The nanobody in this exercise covers a largely helical, arginine-rich surface on the cell division protein FtsJ from Cohnella, whose sequence here may be just one domain. All structures and binding changes come from computation, and none has been measured at the bench.

Target: MKNLFLDDKRVAPDGYVLVKSVRQCIEYLERNAVARLSLDYNLGKNKPKGYRVALYMVRRKKFPPHITIHSNSPRGRMKMYRLLARHKPKGVSLEIRPLPTPLK

Starting nanobody: QVKLEESGGGLVQAGGSLRLSCAASGSTSSIFLVGWFRQAPGKEREFVADITLIGGRTYYADSVKGRFTIYRDNYKNTVYLQMNSLKPEDTAVYYCNALTDEADGDYWGQGTQVTVSS

In silico complex, binder last:
């Protein structure tokens, strides 16, 4: 199984596959078994927010066992957290671990 | 901008079939996920089915699995919902939804009424 890191600017942690958009993230989730998913909220100007990956998981009832929200956006991370916490199965872990704002 | 237009709703007897269409216009090349939702009077809007347009992967709500089929026509920018073995509990307004790369919000159609009589 794979570990997936959604972020448009940061380097992925060791052992993580990097995806940079909601489209890339959803396509990866459809084709691969993912053990750990780490989500950002802001993914670039005029792009879908990471919240849309959370909605996708809820609608399809398909969750990685371990979900981290690493977004530094207070509103964005709480929006994703509330949605996932309300709908996730009991065996799915969910945590918030904000990361520093990446340099451009 | 994307505009979605649903059609194909109507009145049908239980056990019958309908095909809904969701036609997309405008900036359609960025659409990558299309879905159908429904809302019965006094109930929350619920997910019915969706399809990813690049991979063609489909997913269905348990209540419609085996009876409904979602599919696309690449030539017409149109996604269909074939509804077979219809039941009175399928009665609802059906809405099309699209997710694109070019905006941070979903696009929604205006809805089409489906009424299943006994």
């Amino acid at each position: 199984m794979k570990n997936l890191f959604l972020d448009d600017k940061r380097v992925a942690p060791d052992g993580y596959v990097l995806v940079k958009s909601v489209r890339q993230c959803i396509e990866y989730l459809e084709r691969n078994a993912v053990a750990r998913l780490s989500l950002d909220y802001n993914l670039g100007k005029n792009k879908p927010k990471g919240y849309r990956v959370a909605l996708y998981m809820v609608r399809r009832k398909k969750f990685p066992p371990h979900i981290t929200i690493h977004s530094n956006s207070p509103r964005g991370r709480m929006k994703m957290y509330r949605l996932l916490a309300r709908h996730k199965p009991k065996g799915v872990s969910l945590e918030i671990r904000p990361l520093p704002t990446p340099l451009k | 901008q994307v505009k979605l237009e649903e059609s194909g709703g109507g009145l049908v007897q239980a056990g019958g079939s309908l095909r809904l269409s969701c036609a997309a216009s405008g900036s359609t090349s960025s659409i990558f996920l299309v879905g159908w939702f429904r809302q019965a009077p006094g109930k929350e809007r619920e997910f019915v089915a969706d399809i990813t347009l690049i991979g063609g992967r489909t997913y269905y709500a348990d209540s419609v699995k085996g009876r409904f089929t979602i599919y696309r026509d690449n030539y017409k920018n149109t996604v269909y919902l074939q509804m077979n073995s219809l039941k009175p509990e399928d009665t609802a307004v059906y809405y099309c939804n699209a997710l694109t790369d070019e905006a941070d919000g979903d696009y929604w159609g205006q809805g089409t009424q489906v009424t299943v009589s006994s």

Numbering runs sequentially along each chain, without an antibody scheme. Target residues are marked as such, and all others belong to the binder. Each design mutates the current lead, initially the starting nanobody.

Would R57W/A103E outcompete the starting nanobody for the target?

Result: No, it is predicted to lose badly. R57 in CDR2 lies against target E30 and hydrogen-bonds to target E30 and R60, while A103 in CDR3 only grazes target P48 and its neighbours. The variant has no reliable pose, so the loss cannot be traced to either mutation.

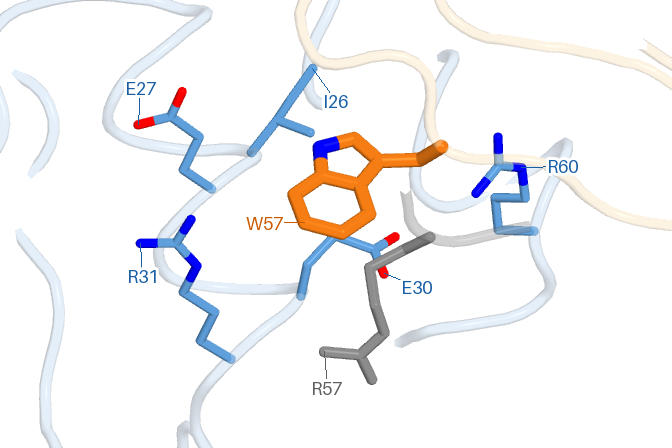
R57W near target E27, E30 and R60, with the old side chain gray, the new one orange and target residues blue. Only one of the repeated predictions is pictured each time, with dashes for its possible hydrogen bonds; some don't hold up in repeat predictions, and the text doesn't count them.

With I51D/L99D, would the binder hold the target more firmly?

Result: No, far less firmly, the model predicts. L99 in CDR3 trades nonpolar contact with target R52 for a salt bridge, and I54 loses target R23. Position 51 in CDR2 remains marginal to the interface. Both mutations put charge in place of a hydrophobic side chain, probably at a cost the salt bridge cannot repay.

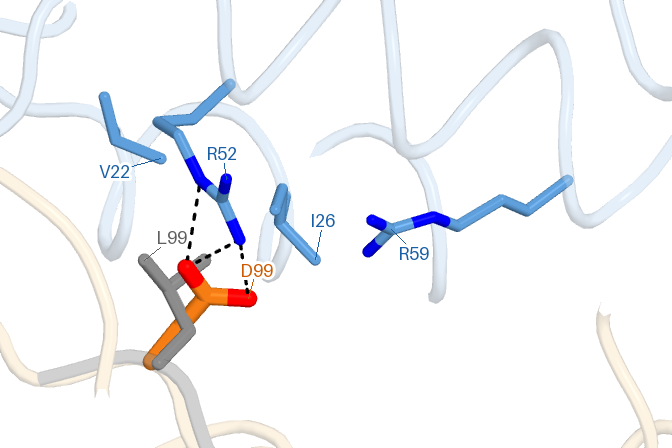
L99D among target V22, I26, R52 and R59.

Does I54Q/T100W enhance binding?

Result: No, predicted binding falls sharply. I54 in CDR2 rests against target R23 and E27, whereas T100 in CDR3 just brushes target P48. Losing a hydrophobic contact or adding bulk could each hurt, but the variant's placement is too uncertain to tell.

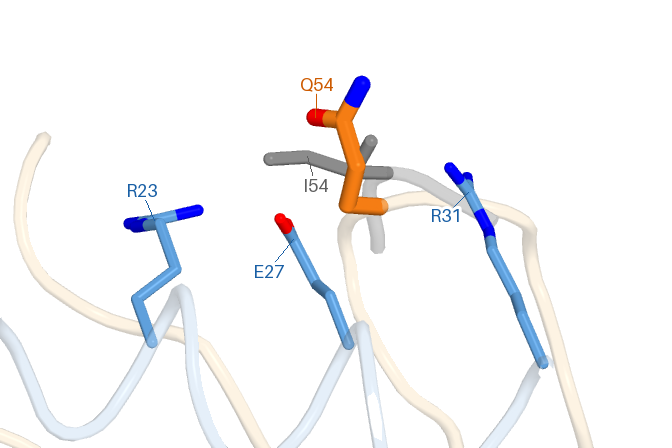
I54Q beside target R23, E27 and R31.

Gain, loss or no change from F32Q/D101Y?

Result: A large predicted loss. The mutations remove the CDR1 ring that covers target V22 and R23, and the CDR3 carboxylate that pairs with target R23. No dependable pose emerges, though stripping these partners from the same arginine is a plausible cause.

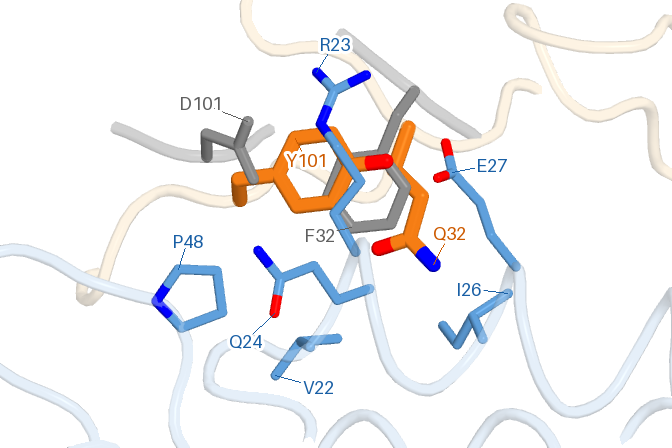
F32Q/D101Y near target V22, R23 and I26, with the variant laid onto the earlier pose.

Is R57S/L99F a weaker or stronger partner for the target?

Result: Stronger, by prediction, and it becomes the current lead. Where L99 meets only target R52, F99 also reaches target L55 and Y56. S57 gives up target E30 but keeps the backbone hydrogen bond to target R60 and adds further hydrogen bonding there. F32 shifts from target V22 to I26, and L33 gains target Y56. The ring plausibly fills a hydrophobic patch better, although serine may share the credit.

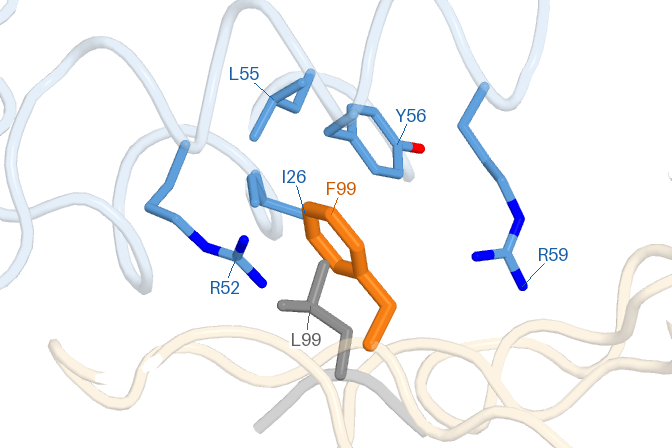
L99F among target R52, L55 and Y56, with the old binder laid onto the new pose.

How does G105F/D106M look for binding?

Result: Unremarkable, with predicted binding about unchanged. In CDR3, M106 replaces a salt bridge to target R52 with packing against target R52 and L55, and F105 gains a backbone hydrogen bond to that arginine. L33 loses target Y56 and R59. The exchanges seem to balance, and neither mutation is kept.

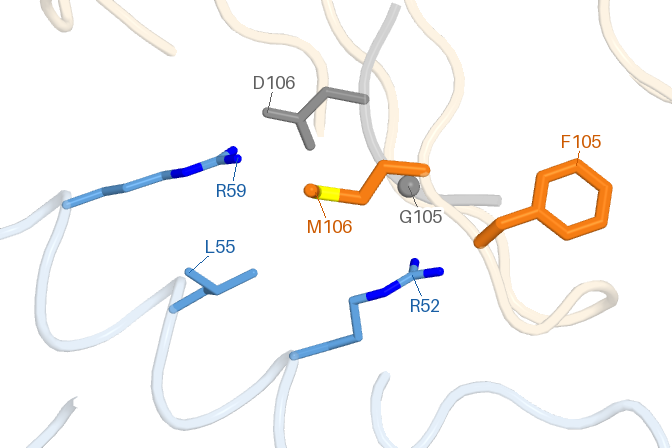
G105F/D106M beside target R52, L55 and R59.

Would N97Y/F99Y outcompete the current lead?

Result: No, it is expected to fall far behind. Y97 in CDR3 leans on target R59 without asparagine's hydrogen bond. Y99 touches target I26 and hydrogen-bonds to the backbone of target R52, but leaves target L55 and Y56. The hydroxyl may pull the ring off that patch, though the bulkier residue 97 could also be responsible.

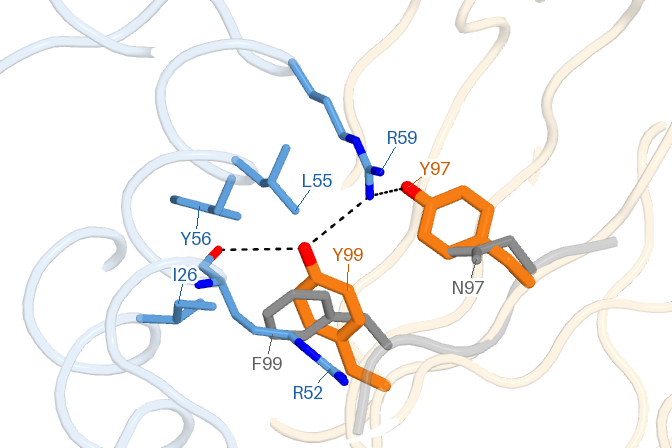
N97Y/F99Y near target I26, R52 and R59, with the old binder laid onto the new pose.

Would Y59Q/D106S tighten the binder's hold?

Result: No, the modelled hold is about as firm as before, and the lead stays. Y59 in CDR2 lies across target R60 and K61. Glutamine keeps the first contact and hydrogen-bonds to the backbone of target R59. S106 abandons the salt bridge to target R52, which therefore looks dispensable.

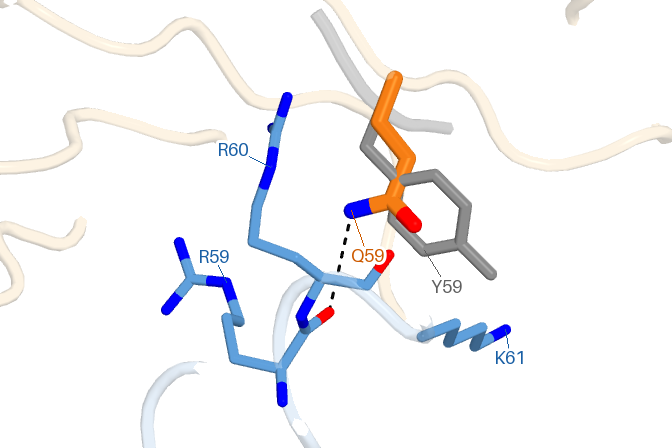
Y59Q beside target R59, R60 and K61.

Does F32W/Y59D improve binding?

Result: No, it greatly reduces predicted binding. W32 keeps target R23 and I26 and adds target E27. D59 forms a salt bridge with target K61 but no longer covers target R60. Meanwhile D50 loses packing against target R59, and I54 against target E30. An oversized ring or the lost cover may outweigh the new contacts.

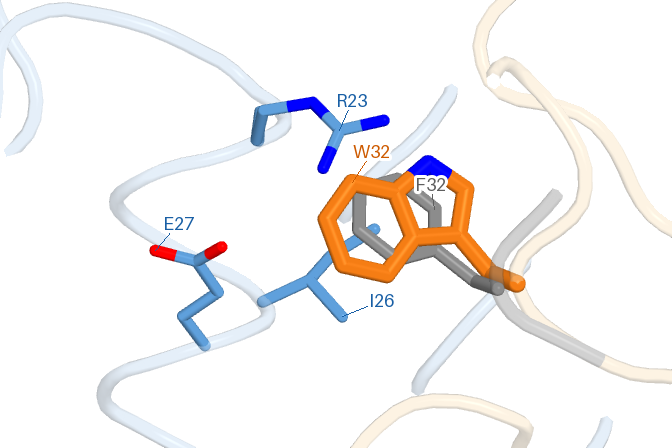
F32W against target R23, I26 and E27.

Does D101E/D104N bring a gain, a loss or no change?

Result: A predicted gain, making this the current lead. E101 retains the salt bridge to target R23 with less packing, and position 104 in CDR3 has no steady contact before or after. The contacts do not explain the gain, though glutamate's extra reach might ease the pairing.

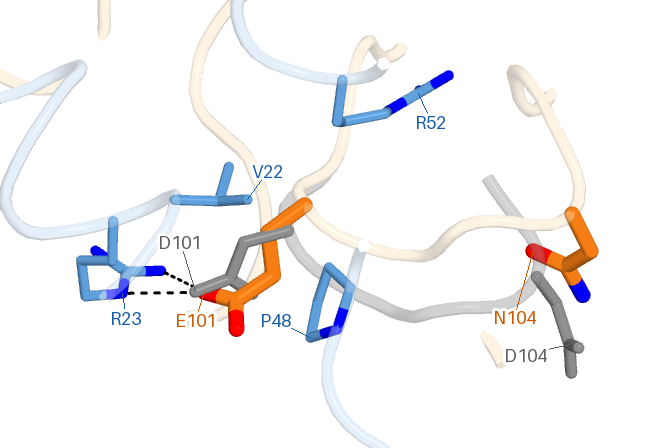
D101E/D104N near target V22, R23, P48 and R52.

Does E101D/D106L make a weaker or stronger partner?

Result: Weaker, the prediction suggests, so the lead stays. D101 still pairs with target R23, L106 swaps the salt bridge to target R52 for packing, and L33 loses target Y56, R59 and R60. Since position 106 tolerates other replacements, the drop hints at a preference for E101 without isolating it.

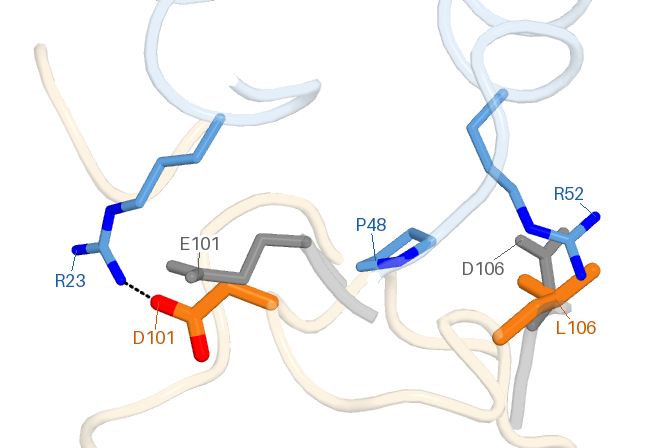
E101D/D106L near target R23, P48 and R52, with the old binder laid onto the new pose.

What is the outlook for S30D/S57W?

Result: Poor, as predicted binding deteriorates steeply. Position 30 in CDR1 only skims target R23 either way. S57 in this lead hydrogen-bonds to target E30 and R60, while W57 hardly reaches them. Tryptophan here has now featured in two large losses, suggesting that it fits badly.

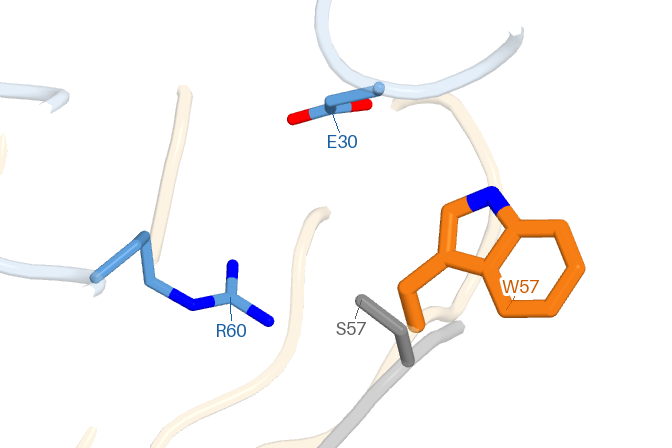
S57W beside target E30 and R60.

Would S29Q/D50G beat the current lead to the target?

Result: Plausibly not; they are evenly matched in the model, and the lead stays. Q29 in CDR1 loses the backbone hydrogen bond to target R23, and G50 in CDR2 gives up salt bridges to target R59 and R60. The pose shifts, perhaps compensating by bringing F47 against target R60, Y59 against target E30 and F99 against target I26.

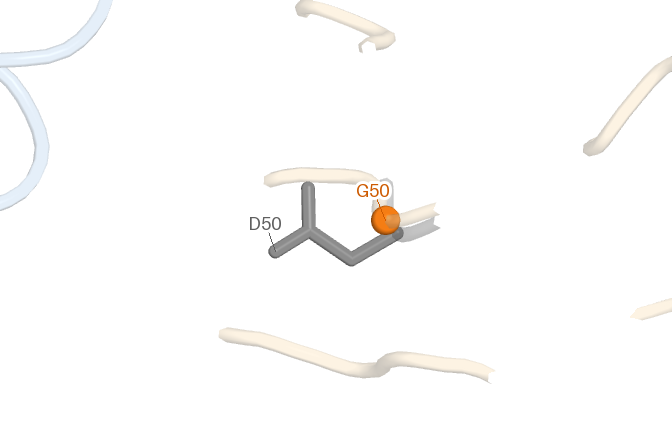
D50G, with the old binder laid onto the new pose and no target residue close enough to draw.

Carrying S57K/F99L, would the binder grip more firmly?

Result: No, its predicted grip is much looser. K57 touches target E30 but loses serine's hydrogen bonds, including those to target R60. L99 lets go of target L55 and Y56 and scarcely meets target R52. This nearly reverses R57S/L99F, again without separating the two positions.

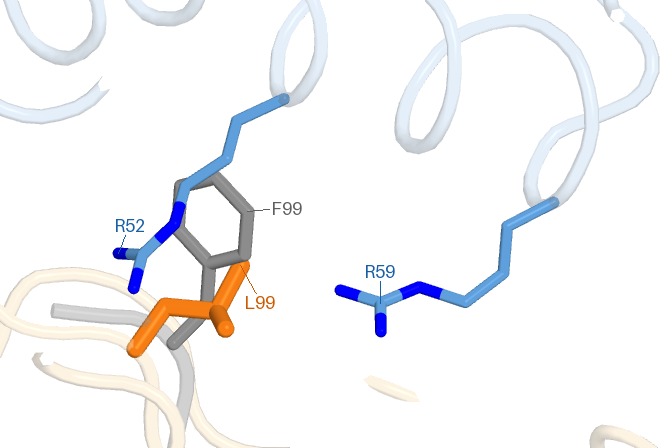
F99L near target R52 and R59, with the old binder laid onto the new pose.

Does Y59Q/D106S enhance binding now that the lead carries E101 and N104?

Result: No, computed binding is essentially unaltered, and the pair is not kept. Q59 again trades target K61 for a hydrogen bond to the backbone of target R59, while staying against target R60. S106 only grazes target R52, further evidence that this salt bridge is optional.

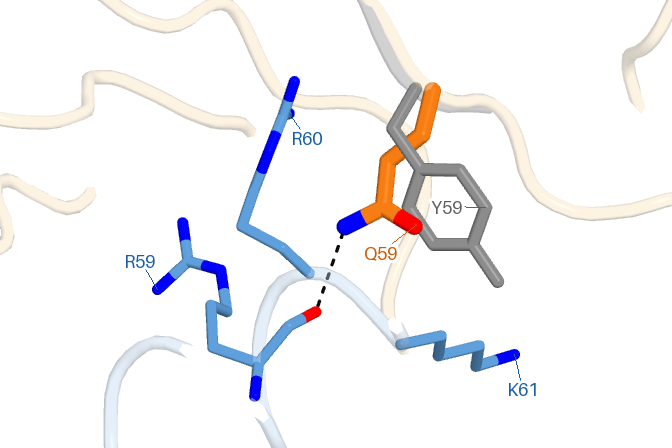
Y59Q near target R59, R60 and K61.

Gain, loss or no change with S57D/Y59F?

Result: No appreciable predicted change, so the lead stays. D57 keeps the backbone hydrogen bond to target R60 and forms salt bridges with target R60 and K62, but loses target E30. F59 covers target R60 and K61 as tyrosine does. A short acid seems acceptable at 57, and the hydroxyl at 59 unnecessary.

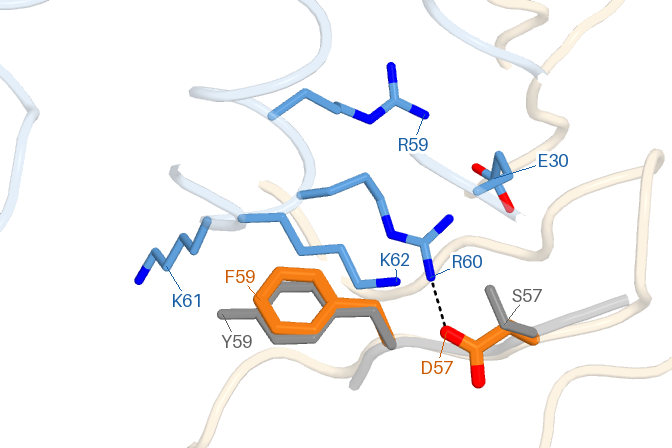
S57D/Y59F among target E30, R60, K61 and K62.

Is G55T/Y59L a weaker or stronger partner?

Result: Stronger, according to the model, and it takes the lead. G55 in CDR2 makes no steady contact, whereas T55 nestles against target E30 and hydrogen-bonds to it, as T52 now does too. L59 keeps target R60 and releases target K61. Hydroxyls suit a carboxylate, so threonine is a likely contributor, though it is not tested alone.

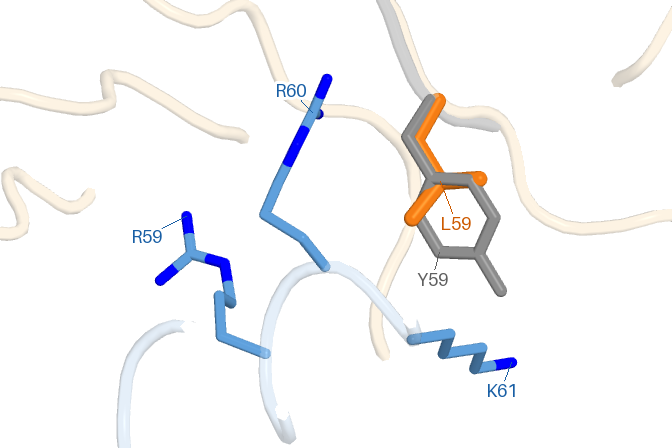
Y59L beside target R59, R60 and K61.

This last design is the best overall. It carries G55T/R57S/Y59L/L99F/D101E/D104N and is predicted to bind far better than the starting nanobody, with a confidently modelled interface.

Final nanobody: QVKLEESGGGLVQAGGSLRLSCAASGSTSSIFLVGWFRQAPGKEREFVADITLITGSTLYADSVKGRFTIYRDNYKNTVYLQMNSLKPEDTAVYYCNAFTEEANGDYWGQGTQVTVSS

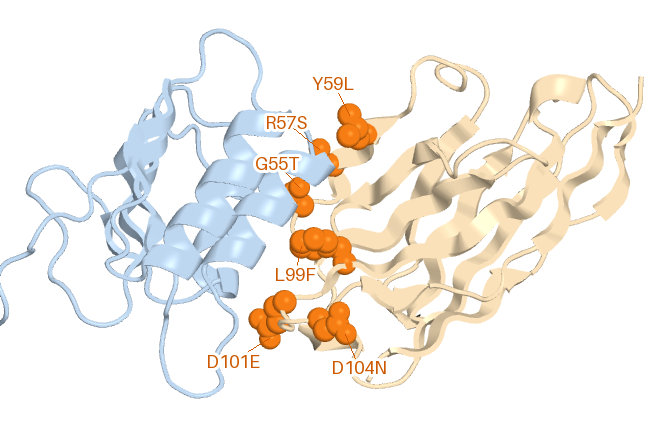
The whole final complex, with the target pale blue, the binder pale orange and side chains that differ from the start as orange spheres.

What does this target want from a binder? Because the mutations come in pairs, preferences at single positions remain inferences. The predictions favor hydrophobic cover of the helical face: F99 over target R52, L55 and Y56, F32 over target R23 and I26, and I54 over target I26, E27 and E30, supported by L33 and framework F37 near target R59.

Around that core, they favor an acid at 101, probably glutamate, for target R23, threonines at 52 and 55 for target E30, and N97 for target R59. Position 57 does best with a short polar side chain that preserves the backbone hydrogen bond to target R60, and position 59 with an uncharged one that lies against the same arginine. The salt bridges from D50 and D106 appear replaceable.

The predictions argue against tryptophan or lysine at 57, replacing the phenylalanines at 32 and 99, and putting aspartate where a side chain provides nonpolar cover, as at 59 and 99. Even on this arginine-rich surface, a new salt bridge does not by itself improve predicted binding.